User: The target is adenylosuccinate synthetase from an uncultured Dialister species.

Target sequence: MRYAGYVSGIDYMAITRLDILDKLKTLKICVGYQYKGELLKEFPASLKVLAEVEPVYEEFEGWETDISGVRSYDELPVNARRYVERLSEVSGIKIGIVSVGPRRDQTIILHEMF

Starting binder: RKIYPLVEVEDPEILKIAKKKGIKYVLFSRDKKGNEGLLKYIHGDTAYFYPSPVSFEQIKKILENQ

Expert: Every structure and every effect on binding described here is a computational prediction about a modelled interface, not a measurement.

User: What does Y4F/P5L do to the binder?

Expert: It is predicted to be strongly deleterious. In the binder's first strand, Y4 hydrogen-bonds to target D11 and pairs backbones with target Y12, while P5 only grazes target A14. The mutant cannot be placed reliably on the target. Losing the tyrosine hydroxyl may matter, but so may losing proline's rigidity. The starting design remains the parent.

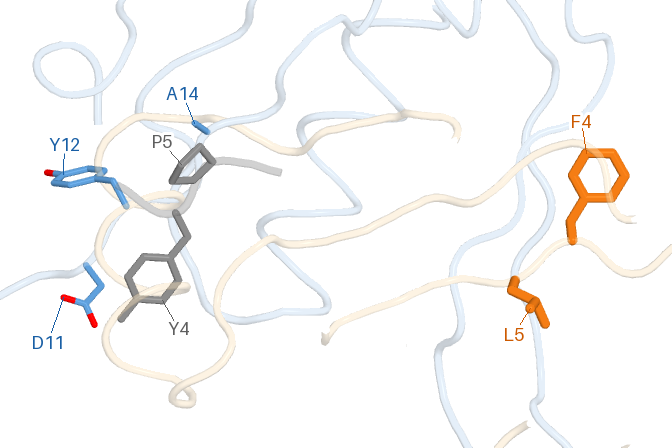
Y4F/P5L overlaid on the parent's pose, with old side chains in gray, new ones in orange and target D11, Y12 and A14 in blue. Here and below, any dashes link polar atoms that lie close in one sampled model; the text counts only contacts that most of the models share.

User: How about Y48E/P53E?

Expert: The modelled interface deteriorates. Binder Y48, in the fourth strand, rests against target K28 and Y57, whereas loop residue P53 hardly reaches target F43. No dependable binding mode emerges for the mutant. Glutamate could in principle pair with the lysine, but it probably cannot replace the packing of an aromatic ring.

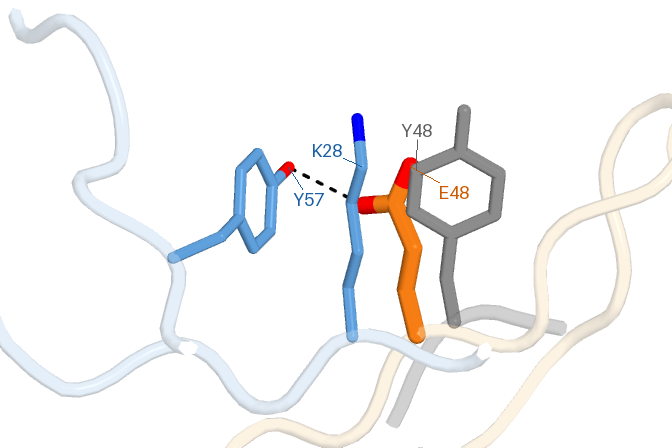
The Y48E edit beside target K28 and Y57.

User: What happens with L6Y/D45M/Q58S?

Expert: This is a large predicted loss. Binder L6 in the first strand brushes target A14 and T16, and loop residue D45 brushes target L24, K25 and T26. Only Q58, in the binder's second helix, makes substantial contact, against target F43 and L50. Serine may be too short to reach them, though the mutant's placement is uncertain and the edits cannot be separated.

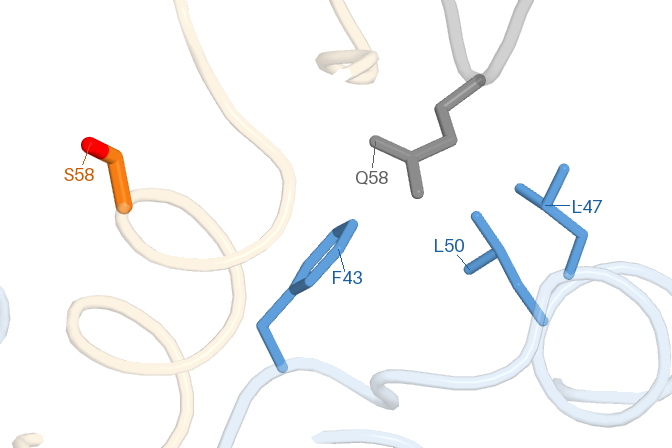
Q58S superimposed on the parent's pose, near target F43, L47 and L50.

User: And D45S/A47D?

Expert: It is expected to be a much weaker binder. Besides changing the loop at D45, it alters A47, which joins the binder's fourth strand to the backbone of target T26 and K28 and lies against target L27. The new contacts are unresolved, but a charge beside that leucine could plausibly disturb the strand pairing.

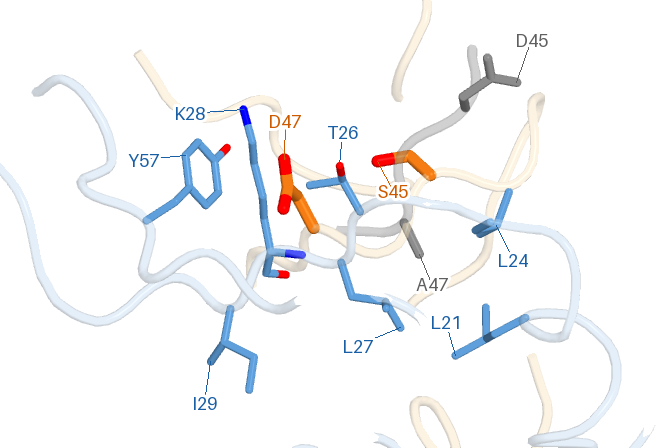
D45S/A47D laid onto the parent's pose, with target L21, L24, T26, L27 and K28.

User: How does D45E/T46F/F49L fare?

Expert: It is computed to be highly unfavorable. Following loop residue D45, binder T46 lies against target T26 and K28. Binder F49 pairs backbones with target K28 and C30 and nestles among M13, I29 and L87. The mutant has no trustworthy pose, so it is unclear which edit does the harm.

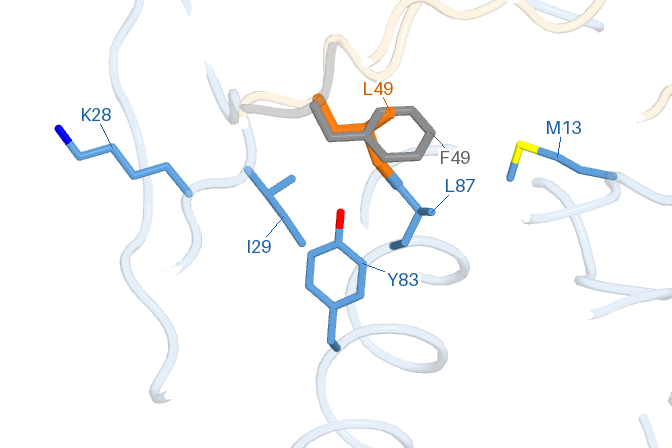
F49L among target M13, I29, Y83 and L87.

User: What about A47V/P51I?

Expert: The modelled interface deteriorates sharply. Binder A47 sits in the paired strand, and P51, in the loop just beyond, fits against target I29, C30, V90 and S91. Both replacements are bulkier and branch near the backbone, so they may crowd these sites, but there is no reliable mutant complex to confirm it.

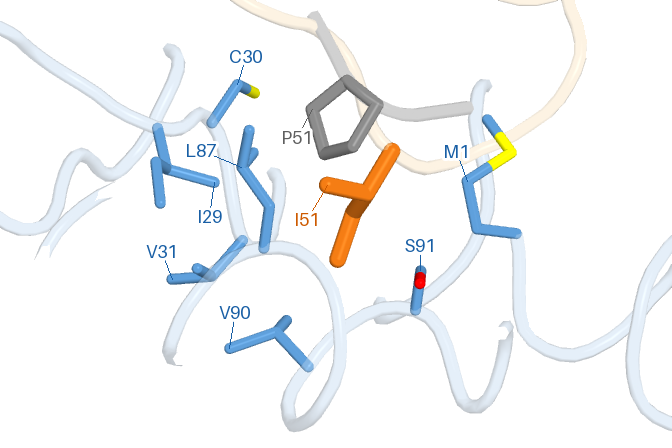
P51I next to target I29, C30, V90 and S91.

User: What is the effect of I42M/D45H/Y50L?

Expert: A large loss is predicted. I42, in the binder's third strand, touches target L21 and L24, near the D45 loop. Binder Y50 lies against target C30 and Y57 and hydrogen-bonds to the latter. Leucine lacks both the ring and the hydroxyl, which is one possible cause, although where this mutant sits is uncertain.

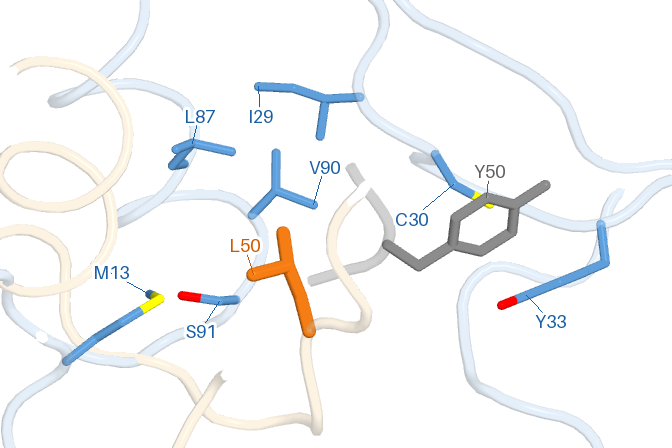
Y50L overlaid on the parent's pose, with target I29, C30, Y33 and V90.

User: And F49T/S52Q?

Expert: This pair is predicted to be beneficial, and the mutant becomes the parent. Binder T49 keeps the backbone bonds to target K28 and C30 and the contact with L87, trading phenylalanine's packing against M13 and I29 for a hydrogen bond to target Y83. In the following loop, Q52 touches target F43 as serine does, but also reaches target Y33 with a hydrogen bond. Elsewhere, binder L6 and K40 engage target T16 and binder I62 meets target L50, while contacts with target A14 and L27 lapse. The new polar bonds may explain the gain, though neither edit is tested alone.

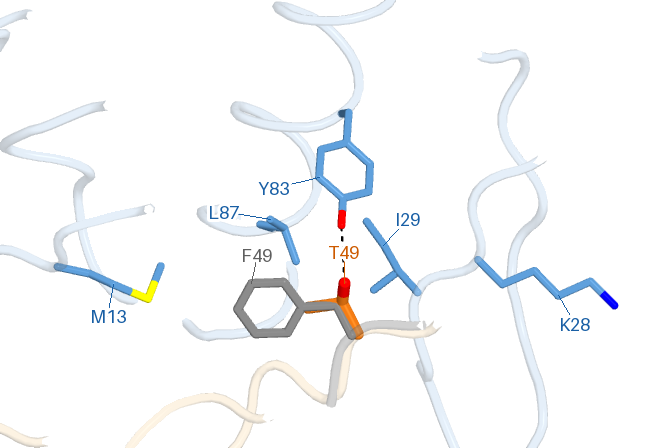
F49T with target M13, I29, Y83 and L87.

User: What does D45V/T49W do to that parent?

Expert: It is predicted to be severely deleterious. Binder D45 only skims the target around K25, but T49 bonds to target Y83 from within the paired strand. Tryptophan removes that hydroxyl and may be too large for the site. No convincing pose is found, so valine's share is unknown.

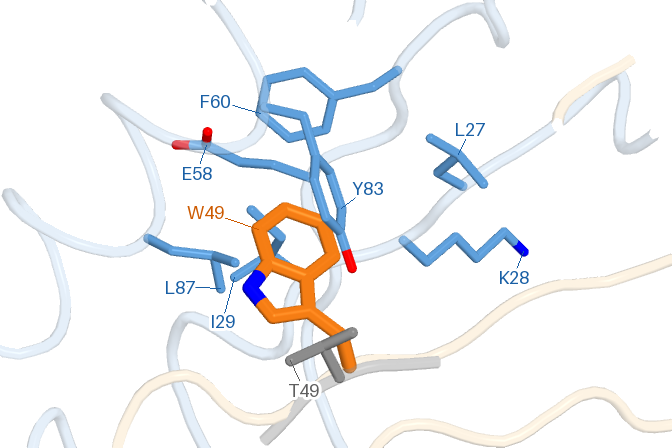
T49W laid onto the parent's pose, among target L27, I29, F60, Y83 and L87.

User: How about T49I/Q58A?

Expert: The predicted effect is neutral, so the parent stays. Binder I49 retains the backbone pairing and replaces the hydrogen bond to target Y83 with packing against Y83 and L27. Binder A58 still touches target F43 and L50 but no longer L47. The pose shifts, contacts with target T16 disappear, and binder Q52 bonds to the backbone of target V90 instead of to Y33. These gains and losses seem to cancel.

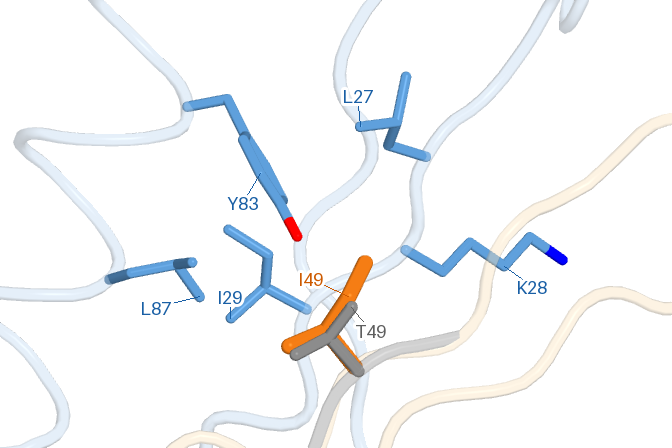
T49I beside target L27, Y83 and L87.

User: What comes of I42L/P51L/N65D?

Expert: A weaker binder is expected. Binder L42 adds target I20 to its contact with L24, but L51 loses target C30, and D65 in the second helix gives up asparagine's light touch on target L50 and A51. Hydrogen bonds from binder K40 to target T16 and from binder Q52 to target Y33 also go. Proline may help hold this loop in shape.

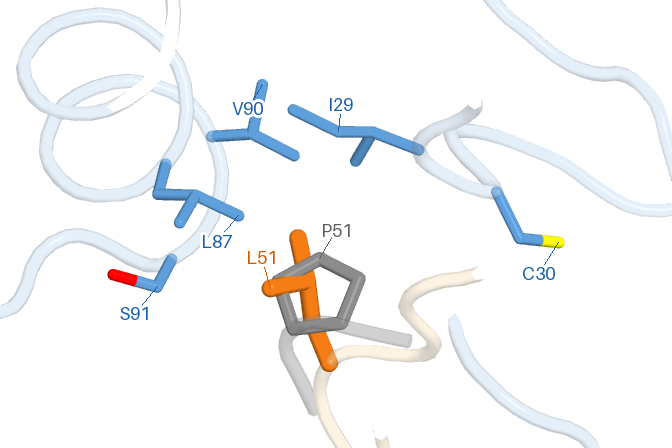
P51L against target I29, C30, V90 and S91.

User: And K2H/I3M?

Expert: The modelled interface is about as good as before. In the first strand, H2 settles against target D11, which lysine only grazes, and M3 keeps target I97 while adding Y12, A14 and G96. The extra contact brings no clear benefit, and the edits are not kept.

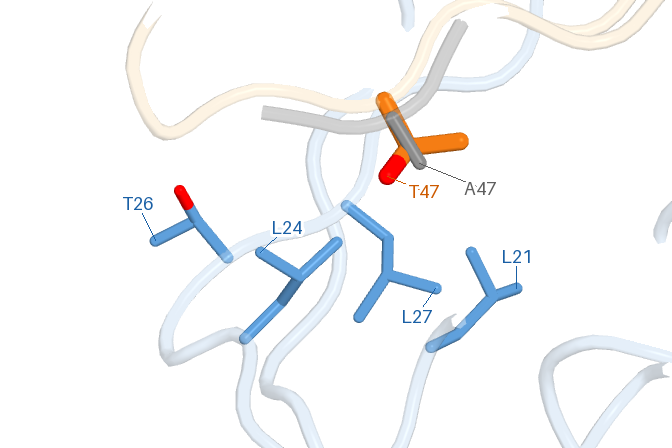
K2H/I3M near target D11, Y12, A14 and I97.

User: How does K2N/P5E/Y25R turn out?

Expert: It is computed to be favorable, and all three edits carry forward. Their own contacts do not explain why. Binder N2 remains at the fringe, E5 just reaches target T16, and R25 in the second strand touches target I20 less than tyrosine does. However, the pose shifts: binder D45 now pairs backbones with target K25 and binder Y41 hydrogen-bonds to target Y57, while L6 and K40 release target T16. The benefit may be indirect, through longer strand pairing.

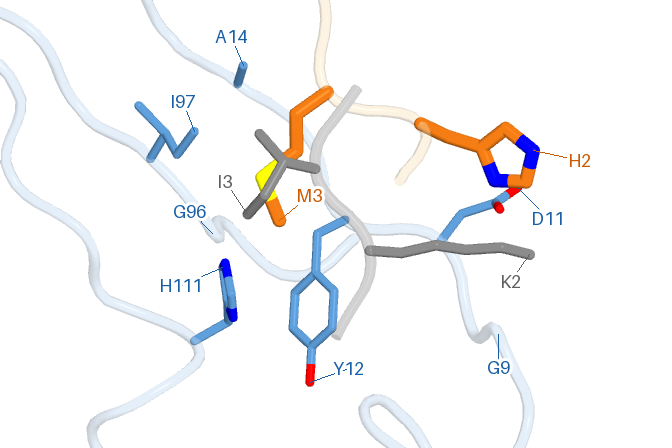
K2N with the old binder laid onto the new pose, near target V7, D11, Y12 and M113.

User: What about R1H/T49D?

Expert: The modelled interface improves, making this the new parent. At the binder's tip, H1 rests on target Y12, whereas arginine merely skims target V7 and F114. Binder D49 keeps threonine's backbone pairing, its bond to target Y83 and its contact with L87, and adds packing against I29 and Y83. The first strand also gains backbone bonds, from N2 to target Y12 and from Y4 to target Y12 and A14. Aspartate is a good acceptor for a tyrosine hydroxyl, but the gain could equally come from the first strand.

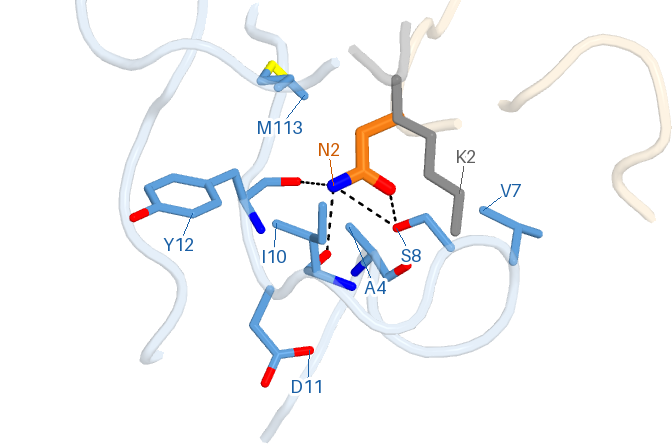
T49D with target K28, I29, Y83 and L87.

User: And P51H/N65H?

Expert: This is a predicted loss. Binder H51 bonds to the backbone of target C30 and still touches V90 and S91, but loses proline's packing against I29 and C30. Binder N65 bonds to the backbone of target L50 and A51, while H65 bonds to A51, V53 and E54. Binder Q52 gains a bond to target F43, yet N2 and Y4 lose their pairing with target Y12. The new hydrogen bonds apparently do not repay the lost packing and pairing.

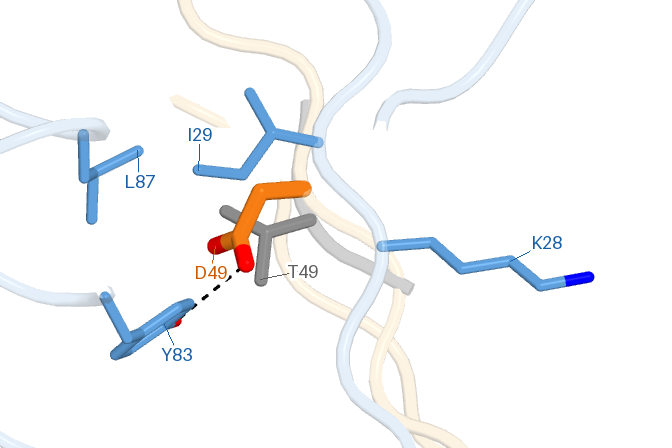

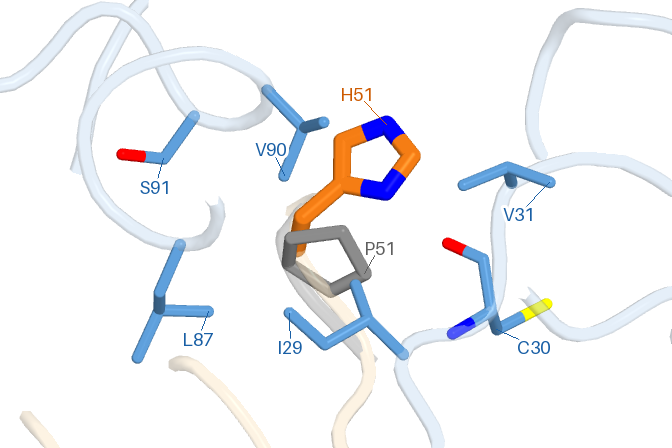

User: Which design is best overall?

Expert: It is the parent carrying R1H/K2N/P5E/Y25R/F49D/S52Q relative to the start. It is expected to be a much stronger binder than the starting design, and its interface is modelled with confidence.

Final binder: HNIYELVEVEDPEILKIAKKKGIKRVLFSRDKKGNEGLLKYIHGDTAYDYPQPVSFEQIKKILENQ

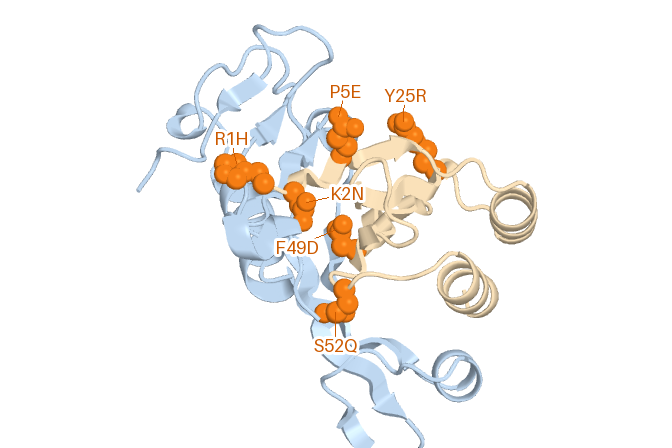
The whole final complex, with the target in pale blue, the binder in pale orange and side chains that differ from the start as orange spheres.

User: What does this target want from a binder?

Expert: The predictions favor backbone pairing at two places: binder D45, A47 and D49 along target K25 to C30, and binder N2 and Y4 along target Y12 to A14. Around the fourth strand, they favor aromatic residues at binder 48 and 50 against target Y57, and proline at 51 against target I29, C30, V90 and S91. Binder 49 does best with a compact hydrogen-bonding partner for target Y83, although isoleucine appears tolerated. Binder Q52 supplies a polar link to target Y33, and the second helix covers the hydrophobic patch of target F43, L47 and L50.

The predictions argue against enlarging binder A47, replacing P51 or D45, putting tryptophan at 49, or removing the tyrosines at 4, 48 and 50. Because every mutant combines edits, each of these preferences is an inference, best supported where different replacements at one position all accompany a predicted loss.